The target is a DUF7674 domain-containing protein.

Target sequence: MLPDAKIPLLIAQQIPALSPGMEQTGPVTQTIRTFTAYTKQLINKGQLQEVKKCFSMAGVLYRNGSTLLKNAIEDVFLYSISPFLEAQQYIKESLPQSLKHLRNQHLKNTLC

Starting minibinder sequence: SKKLKKEIKKVLEKAAKKYKNKGIRKIAENIDEDISDFSDKKLEKFLDKLLKAVKKEKLSEKLAEKILMLLVKFVVN

This is the structural model for those sequences.
Amino acid sequence: MLPDAKIPLLIAQQIPALSPGMEQTGPVTQTIRTFTAYTKQLINKGQLQEVKKCFSMAGVLYRNGSTLLKNAIEDVFLYSISPFLEAQQYIKESLPQSLKHLRNQHLKNTLC
Amino acid sequence: SKKLKKEIKKVLEKAAKKYKNKGIRKIAENIDEDISDFSDKKLEKFLDKLLKAVKKEKLSEKLAEKILMLLVKFVVN
Repeated sequence: MLPDAKIPLLIAQQIPALSPGMEQTGPVTQTIRTFTAYTKQLINKGQLQEVKKCFSMAGVLYRNGSTLLKNAIEDVFLYSISPFLEAQQYIKESLPQSLKHLRNQHLKNTLC
Repeated sequence: SKKLKKEIKKVLEKAAKKYKNKGIRKIAENIDEDISDFSDKKLEKFLDKLLKAVKKEKLSEKLAEKILMLLVKFVVN
């Protein structure tokens, strides 16, 4: 299993724009907060192809991460982007299937 | 891409030699066959399965890191 401490490096290698924010990462939850903020910026700028890349990476991290990383993807990333998904159909269709399934479970639970 | 498939094959060949593990050799044999014919979805599932096998056998953090990096690179592109 990849150590949580190496997740910032992995993200920065694929998304060089995040490299400065990843140098100061502590817990993997903070790494995911930084990644989420970047993803939200891309959504607001309408950069759909870059949003797709971020969503794909989140899917891989969720499927292959530690329990702590999986929780961060679920609780920070998906929770924060869900309002954008409700507002914009095209962004919703860019979400990997594993994350679509997880979001649907979140909607069922949180609306109660 | 074709270049990424070659890199995956190279990593698996090194792993099969180094670890002499039945599970890794079985997976490497499938790679020798024709990953060039794999759809993107099939290749992604294969890399997920490979990464899980490497983690289950506790073969190497370095190998698992390499495979995860390749998987991320594949899905991002």

The structures and binding effects described here, however plausible, are computed predictions and have not been measured.

Q: What happens with E61I+E65A+V75P in the binder's fourth helix?

A: Binding is predicted to weaken, and the starting design stays the working design. E61 only grazes target M1 and P3, but E65 forms a salt bridge with target K6, and V75 rests against target S56 and V60. The variant has no reliable pose. Alanine cannot keep the bridge and proline tends to disrupt helices, so either could be responsible.

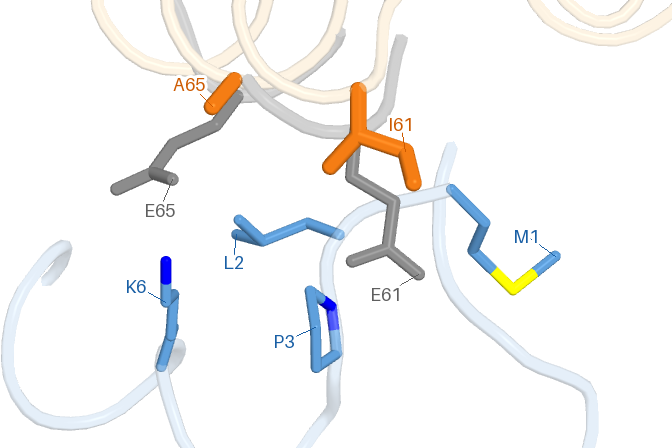
E65A and E61I are overlaid on the earlier pose near target M1, L2, P3 and K6, with old side chains gray, new ones orange and target residues blue. The close-ups each come from a single predicted structure, whose polar contacts are dashed; some don't hold up in repeat predictions, and the text doesn't count them.

Q: How does E61M+E65H+L68E fare in the same helix?

A: It is predicted to weaken binding sharply and is dropped. Binder L68 lies against target L2, L10 and N64, a largely nonpolar patch where burying a glutamate is probably costly. Histidine at 65 is also a poor substitute for the acid facing target K6. No dependable pose emerges to show what replaces these contacts.

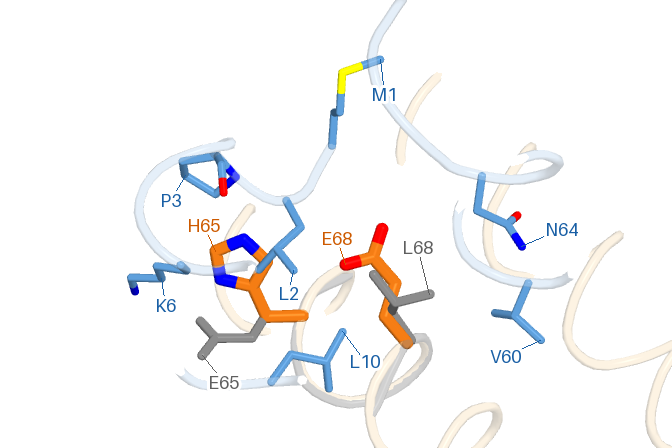
L68E and E65H are placed on the earlier pose beside target L2, K6, L10 and N64.

Q: And E65M+L68E, with position 61 left alone?

A: Predicted binding weakens, so the working design stands. Methionine could cover target L2 but cannot pair with target K6, and position 68 again brings charge to a greasy surface. The pose is uncertain, and the two effects cannot be separated.

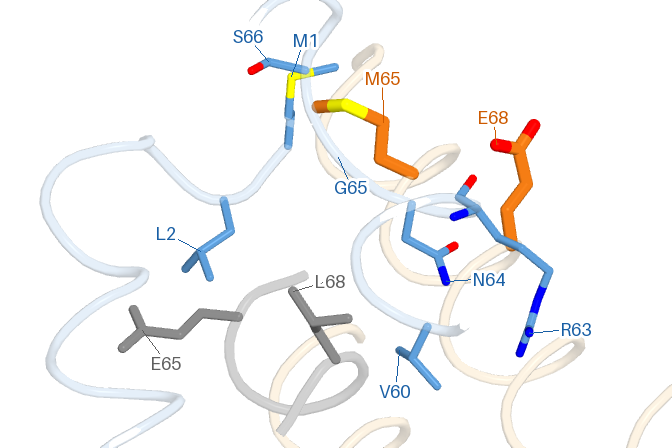
E65M and L68E are superimposed on the earlier pose near target L2, V60 and N64.

Q: What about D48E+L68F?

A: This pair is predicted to strengthen binding and becomes the working design. In the binder's third helix, E48 keeps the aspartate's salt bridge to target R63 and hydrogen bond to target N64, and now also packs against N64. F68 retains the leucine's partners and reaches target L61. Fuller packing plausibly outweighs two losses: binder K55's hydrogen bond to the target N64 backbone and binder V72's contact with target Q14.

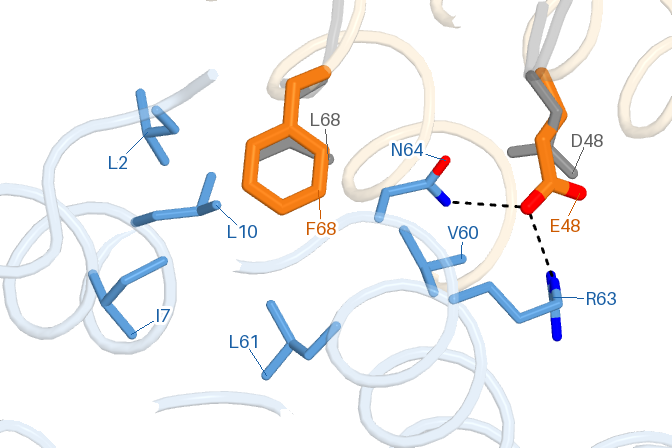
L68F and D48E are shown with target L2, L10, L61, R63 and N64.

Q: What does V72L do on its own?

A: Predicted binding is essentially unchanged, and valine stays. Both side chains meet target L10, M57 and V60, and leucine adds L61. Elsewhere, binder K55 regains its backbone hydrogen bond and binder V75 reaches target M57, but binder E65 loses target P3 and the K6 salt bridge, and binder V76 leaves target K53. The gains and losses appear to cancel.

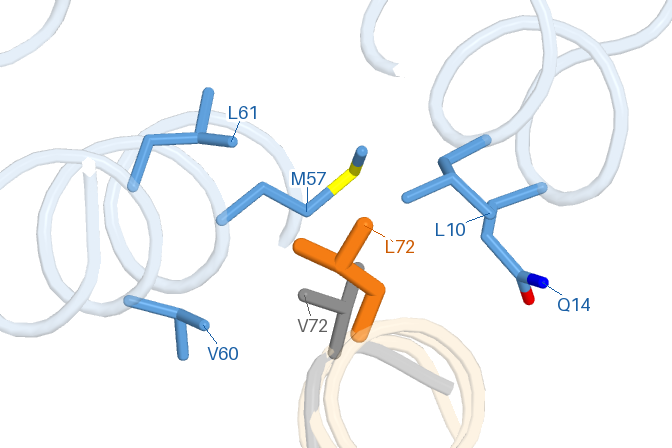
V72L is shown among target L10, M57, V60 and L61.

Q: Where does A64E+V76I lead?

A: The variant is predicted to weaken binding and is set aside. Binder A64 only brushes target M1, while V76 sits against target Q14, K53 and M57. Isoleucine may crowd that site, or the new charge at 64 may be unwelcome, but the pose is too uncertain to tell.

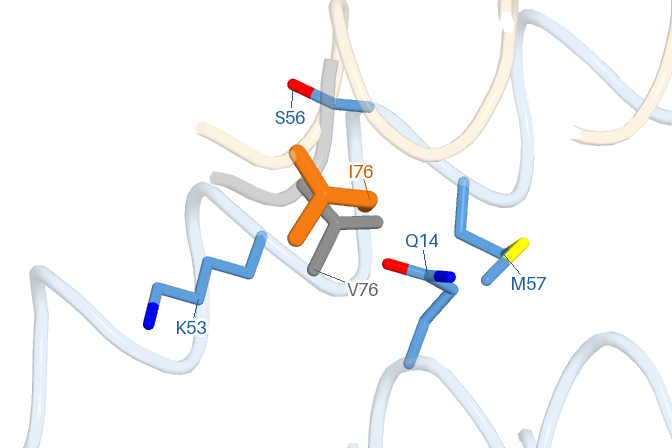
V76I is shown beside target Q14, K53, S56 and M57.

Q: Suppose two charged residues become leucine, in E48L+K73L?

A: A large weakening of binding is predicted, with no settled pose, and neither mutation is kept. Leucine at 48 can supply neither the salt bridge to target R63 nor the hydrogen bond to target N64, which seems the likelier cause. Binder K73's contact with target Q14 may matter too.

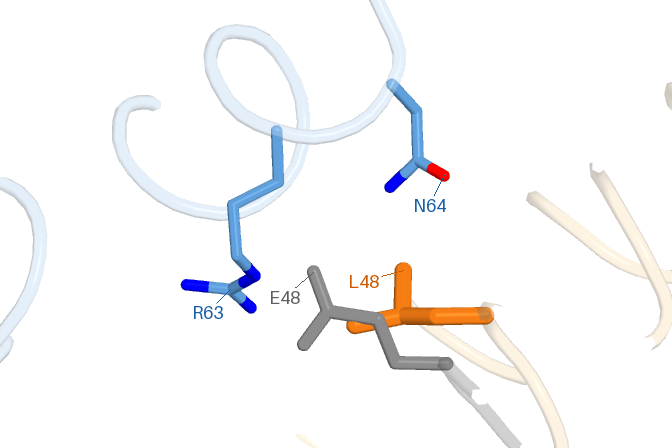
E48L is shown facing target R63 and N64.

Q: What comes of E44D+E48R+K55S in the third helix?

A: Binding is predicted to weaken greatly, so the working design holds. Binder E44 and E48 both pair with target R63. The variant shortens one acid and turns the other into a positive charge that would be expected to repel R63, while serine offers less to target M1 than K55 does. No trustworthy pose confirms this reading.

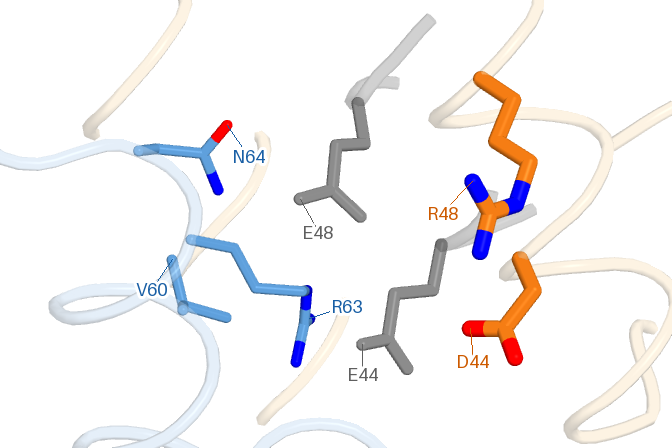
E48R and E44D are overlaid on the earlier pose near target V60, R63 and N64.

Q: What is the effect of V75L+V76W at the end of the fourth helix?

A: It is predicted to weaken binding severely and is not carried forward. Binder V75 already meets target S56 and V60, and V76 meets target Q14, K53 and M57. Larger side chains may hold the helix away from this surface, though the variant's placement is unreliable.

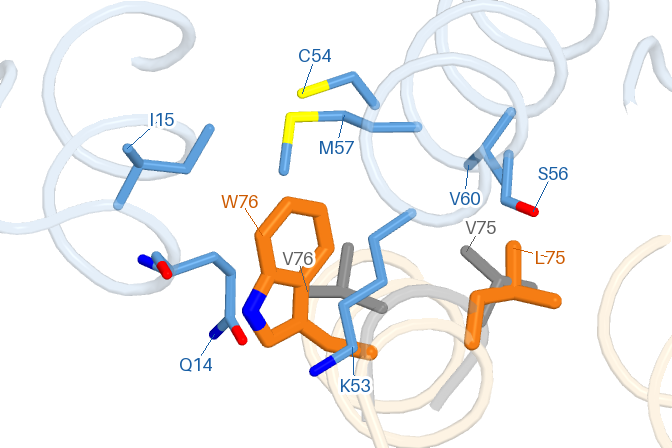
V76W and V75L are shown against target Q14, K53, S56, M57 and V60.

Q: How about E44I+V76A?

A: Predicted binding strengthens, and both mutations enter the working design. I44 gives up the salt bridge and hardly touches target R63, so that bridge is evidently dispensable here. A76 keeps the valine's contacts with target Q14, K53 and M57. Binder F68 gains target G65 and binder V75 gains target M57, while binder L71 eases off target V60. Alanine may let the helix settle more comfortably, but neither mutation is tested alone.

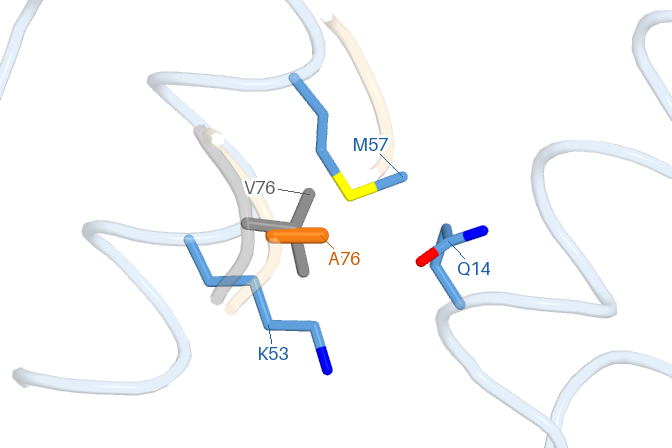
V76A is shown with target Q14, K53 and M57.

Q: What follows from E48D+L51E+F68K?

A: The prediction is for much weaker binding, and the working design is unchanged. All three binder positions touch target N64, and F68 also covers target L2, I7, L10, L61 and G65. Aspartate makes the polar contacts at 48 in the starting design, so suspicion falls mainly on the charges replacing nonpolar L51 and F68. The new contacts cannot be placed with confidence.

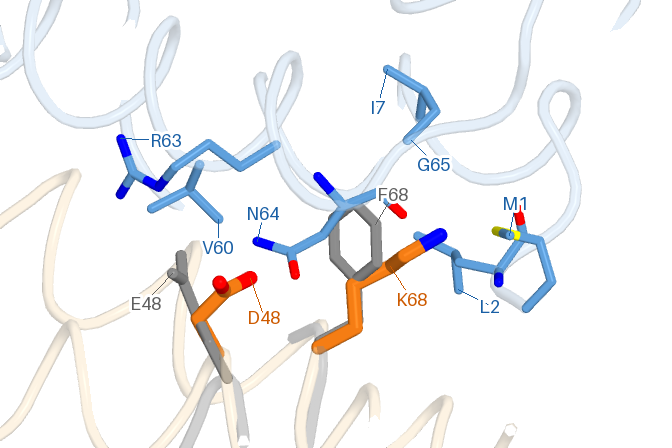
F68K and E48D are laid over the earlier pose near target L2, I7, R63 and N64.

Q: And I44D+A64W, at the edges of the interface?

A: These are predicted to weaken binding substantially and are discarded. Binder I44 and A64 make only glancing contact with target R63 and M1, respectively, and the variant has no clear pose. Tryptophan may be too bulky there, and aspartate is a poor helix former, but the contacts do not explain the loss.

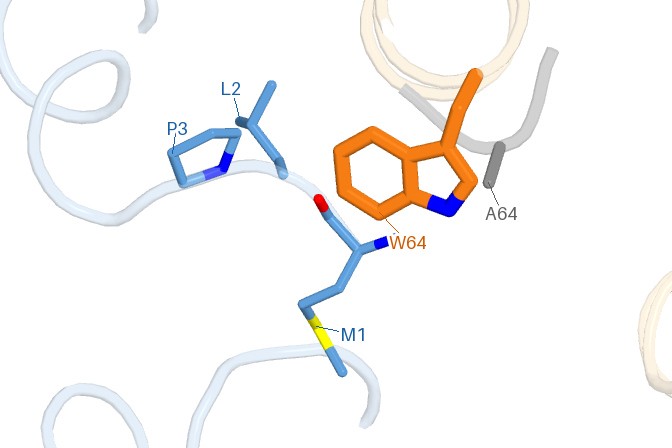
A64W is placed on the earlier pose beside target M1, L2 and P3.

Q: What does E65D+K73W+A76L bring?

A: It is predicted to weaken binding markedly and is left behind. Binder E65 lies against target L2 and P3 while pairing with K6, and the shorter aspartate may not manage both. Tryptophan and leucine add bulk near target Q14, where binder K73 and A76 sit. Without a firm pose, these remain conjectures.

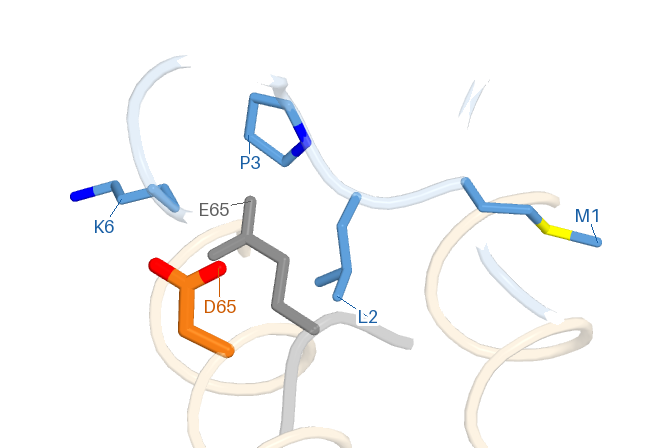
E65D is shown near target M1, L2, P3 and K6.

Q: What if leucine returns at 68, in F68L+K73E?

A: Binding is predicted to weaken, so F68 and K73 stay. Leucine keeps target L2 and L10 but lets go of I7, L61, N64 and G65, and binder M69 loses target L2. Binder E73 still meets target Q14. Binder K55 recovers its backbone hydrogen bond and binder E65 packs against target K6, apparently too little to make up for the missing ring.

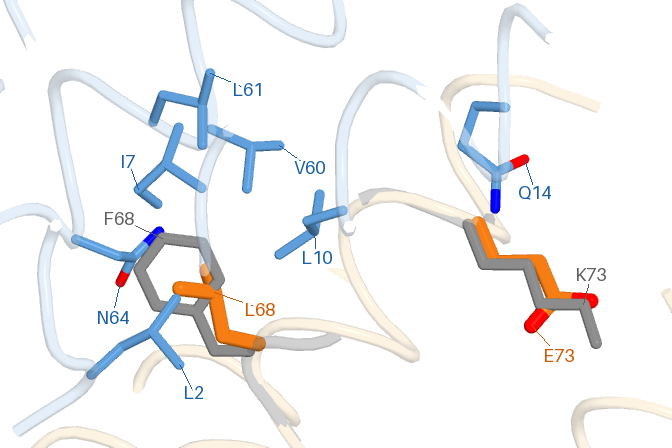
F68L and K73E are shown with target L2, I7, L10, Q14, L61 and N64.

Q: How does K10E+D32A+K55E turn out?

A: The combination is predicted to strengthen binding and becomes the working design. Binder positions 10 and 32, in the first and second helices, make no lasting target contact before or after. E55 keeps the lysine's contact with target M1 and adds a hydrogen bond to its backbone. That bond is a plausible contributor, although the other mutations could act through the binder's fold or overall charge.

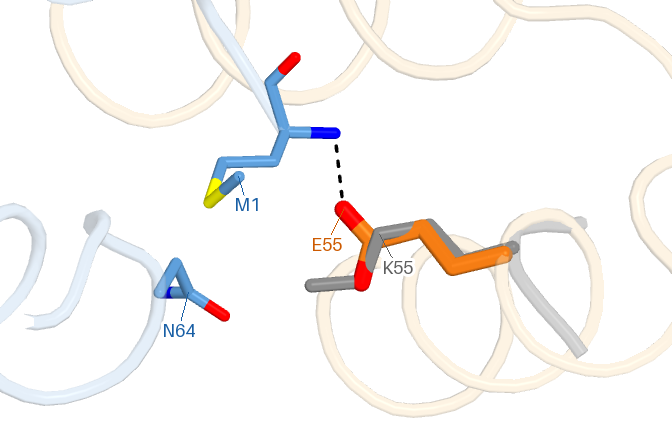
K55E is shown beside target M1 and N64.

Q: What is the result of L71Q+A76V?

A: Predicted binding weakens a great deal, and the pair is rejected. Binder L71 only skims target V60 and N64, but a polar replacement might disturb the binder's own packing. Valine restores bulk where A76 meets target Q14 and M57. Earlier working designs accommodate that valine, so size alone is a doubtful explanation, and no reliable pose settles the matter.

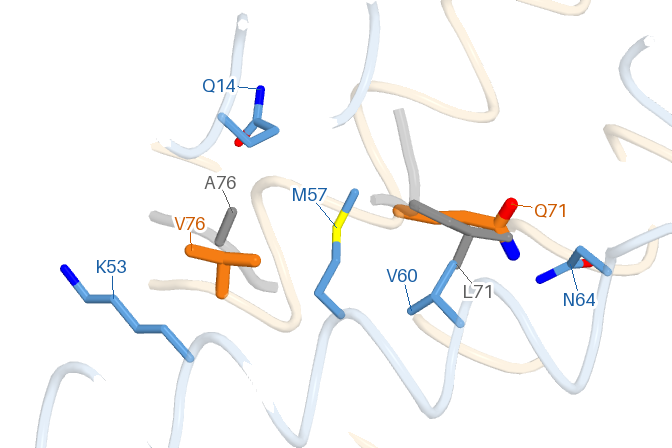
A76V and L71Q are shown with target Q14, M57, V60 and N64.

Q: And L51F+E55K+K73I?

A: This variant is predicted to weaken binding and is not adopted. Binder F51 and I73 meet the same target residues as their predecessors, N64 and Q14. K55 still touches target M1 but lacks the hydrogen bond to its backbone, and binder V72 loses target V60. The result fits a useful role for E55 without isolating it.

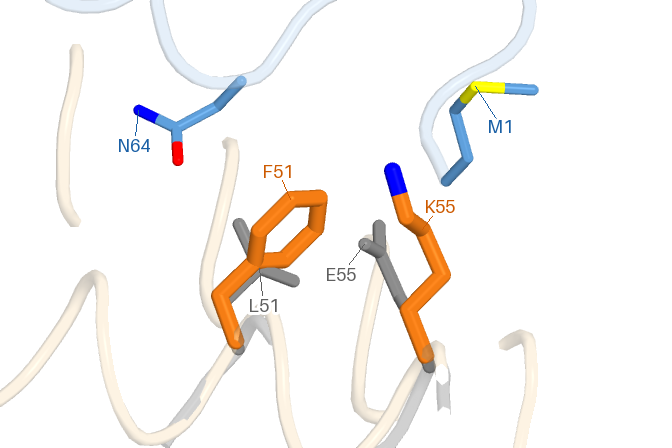
L51F and E55K are shown near target M1 and N64.

Q: What does the single mutation F46E do in the third helix?

A: It is predicted to strengthen binding and joins the working design. Neither side chain at binder position 46 contacts the target consistently, so the contacts offer no explanation. An indirect effect on helix packing or charge is possible.

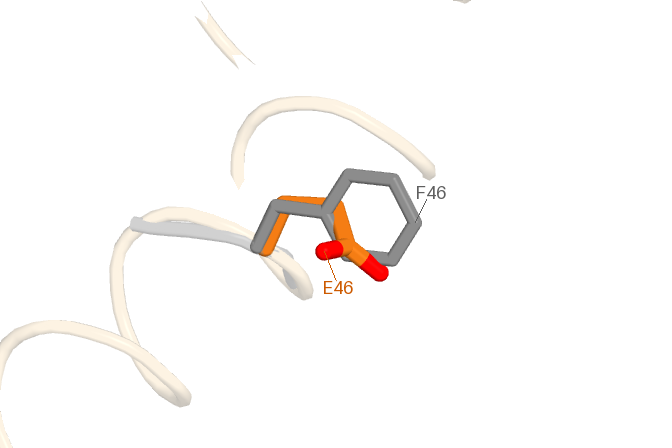
F46E is shown with no target residue close enough to be drawn.

The best design overall carries K10E+D32A+E44I+F46E+D48E+K55E+L68F+V76A. It is predicted to bind far more strongly than the starting design, with a confidently modelled interface.

Final sequence: SKKLKKEIKEVLEKAAKKYKNKGIRKIAENIAEDISDFSDKKLIKELEKLLKAVEKEKLSEKLAEKIFMLLVKFVAN

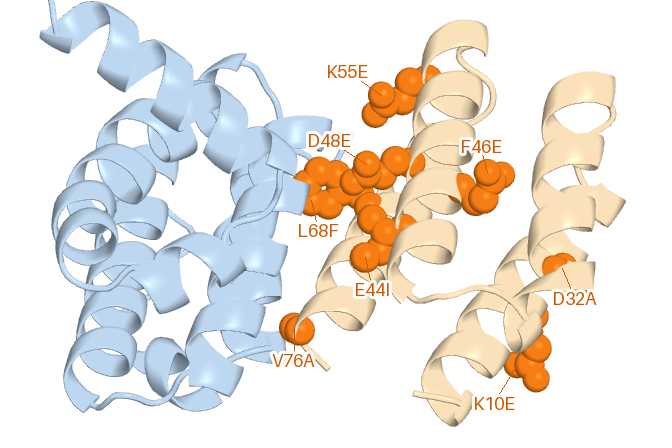
The final complex is shown with the target pale blue, the binder pale orange and side chains that differ from the start as orange spheres.

For this target, the predictions favor a nonpolar face on the binder's fourth helix. Phenylalanine at 68 spreads across target L2, I7, L10 and L61, supported by binder M69 against target L2 and L10. Valines at 72 and 75 cover target M57 and V60, with leucine at 72 bringing no net gain. Alanine suits position 76, beside target Q14 and M57.

Around that face, the predictions favor glutamates: binder E48 for target R63 and N64, E65 for target K6, and E55 for the target M1 backbone. Binder L51 rests against target N64, while binder K73 packs against target Q14 and binder N77 hydrogen-bonds to it. Position 44 does not need its salt bridge, and glutamate is preferred to phenylalanine at 46, away from the interface.

The predictions argue against charge at 68, loss of the acid at 48 or 65, proline at 75, and added bulk at 64 or 76. These warnings come from mutations made in combination, so each is less certain for any one position.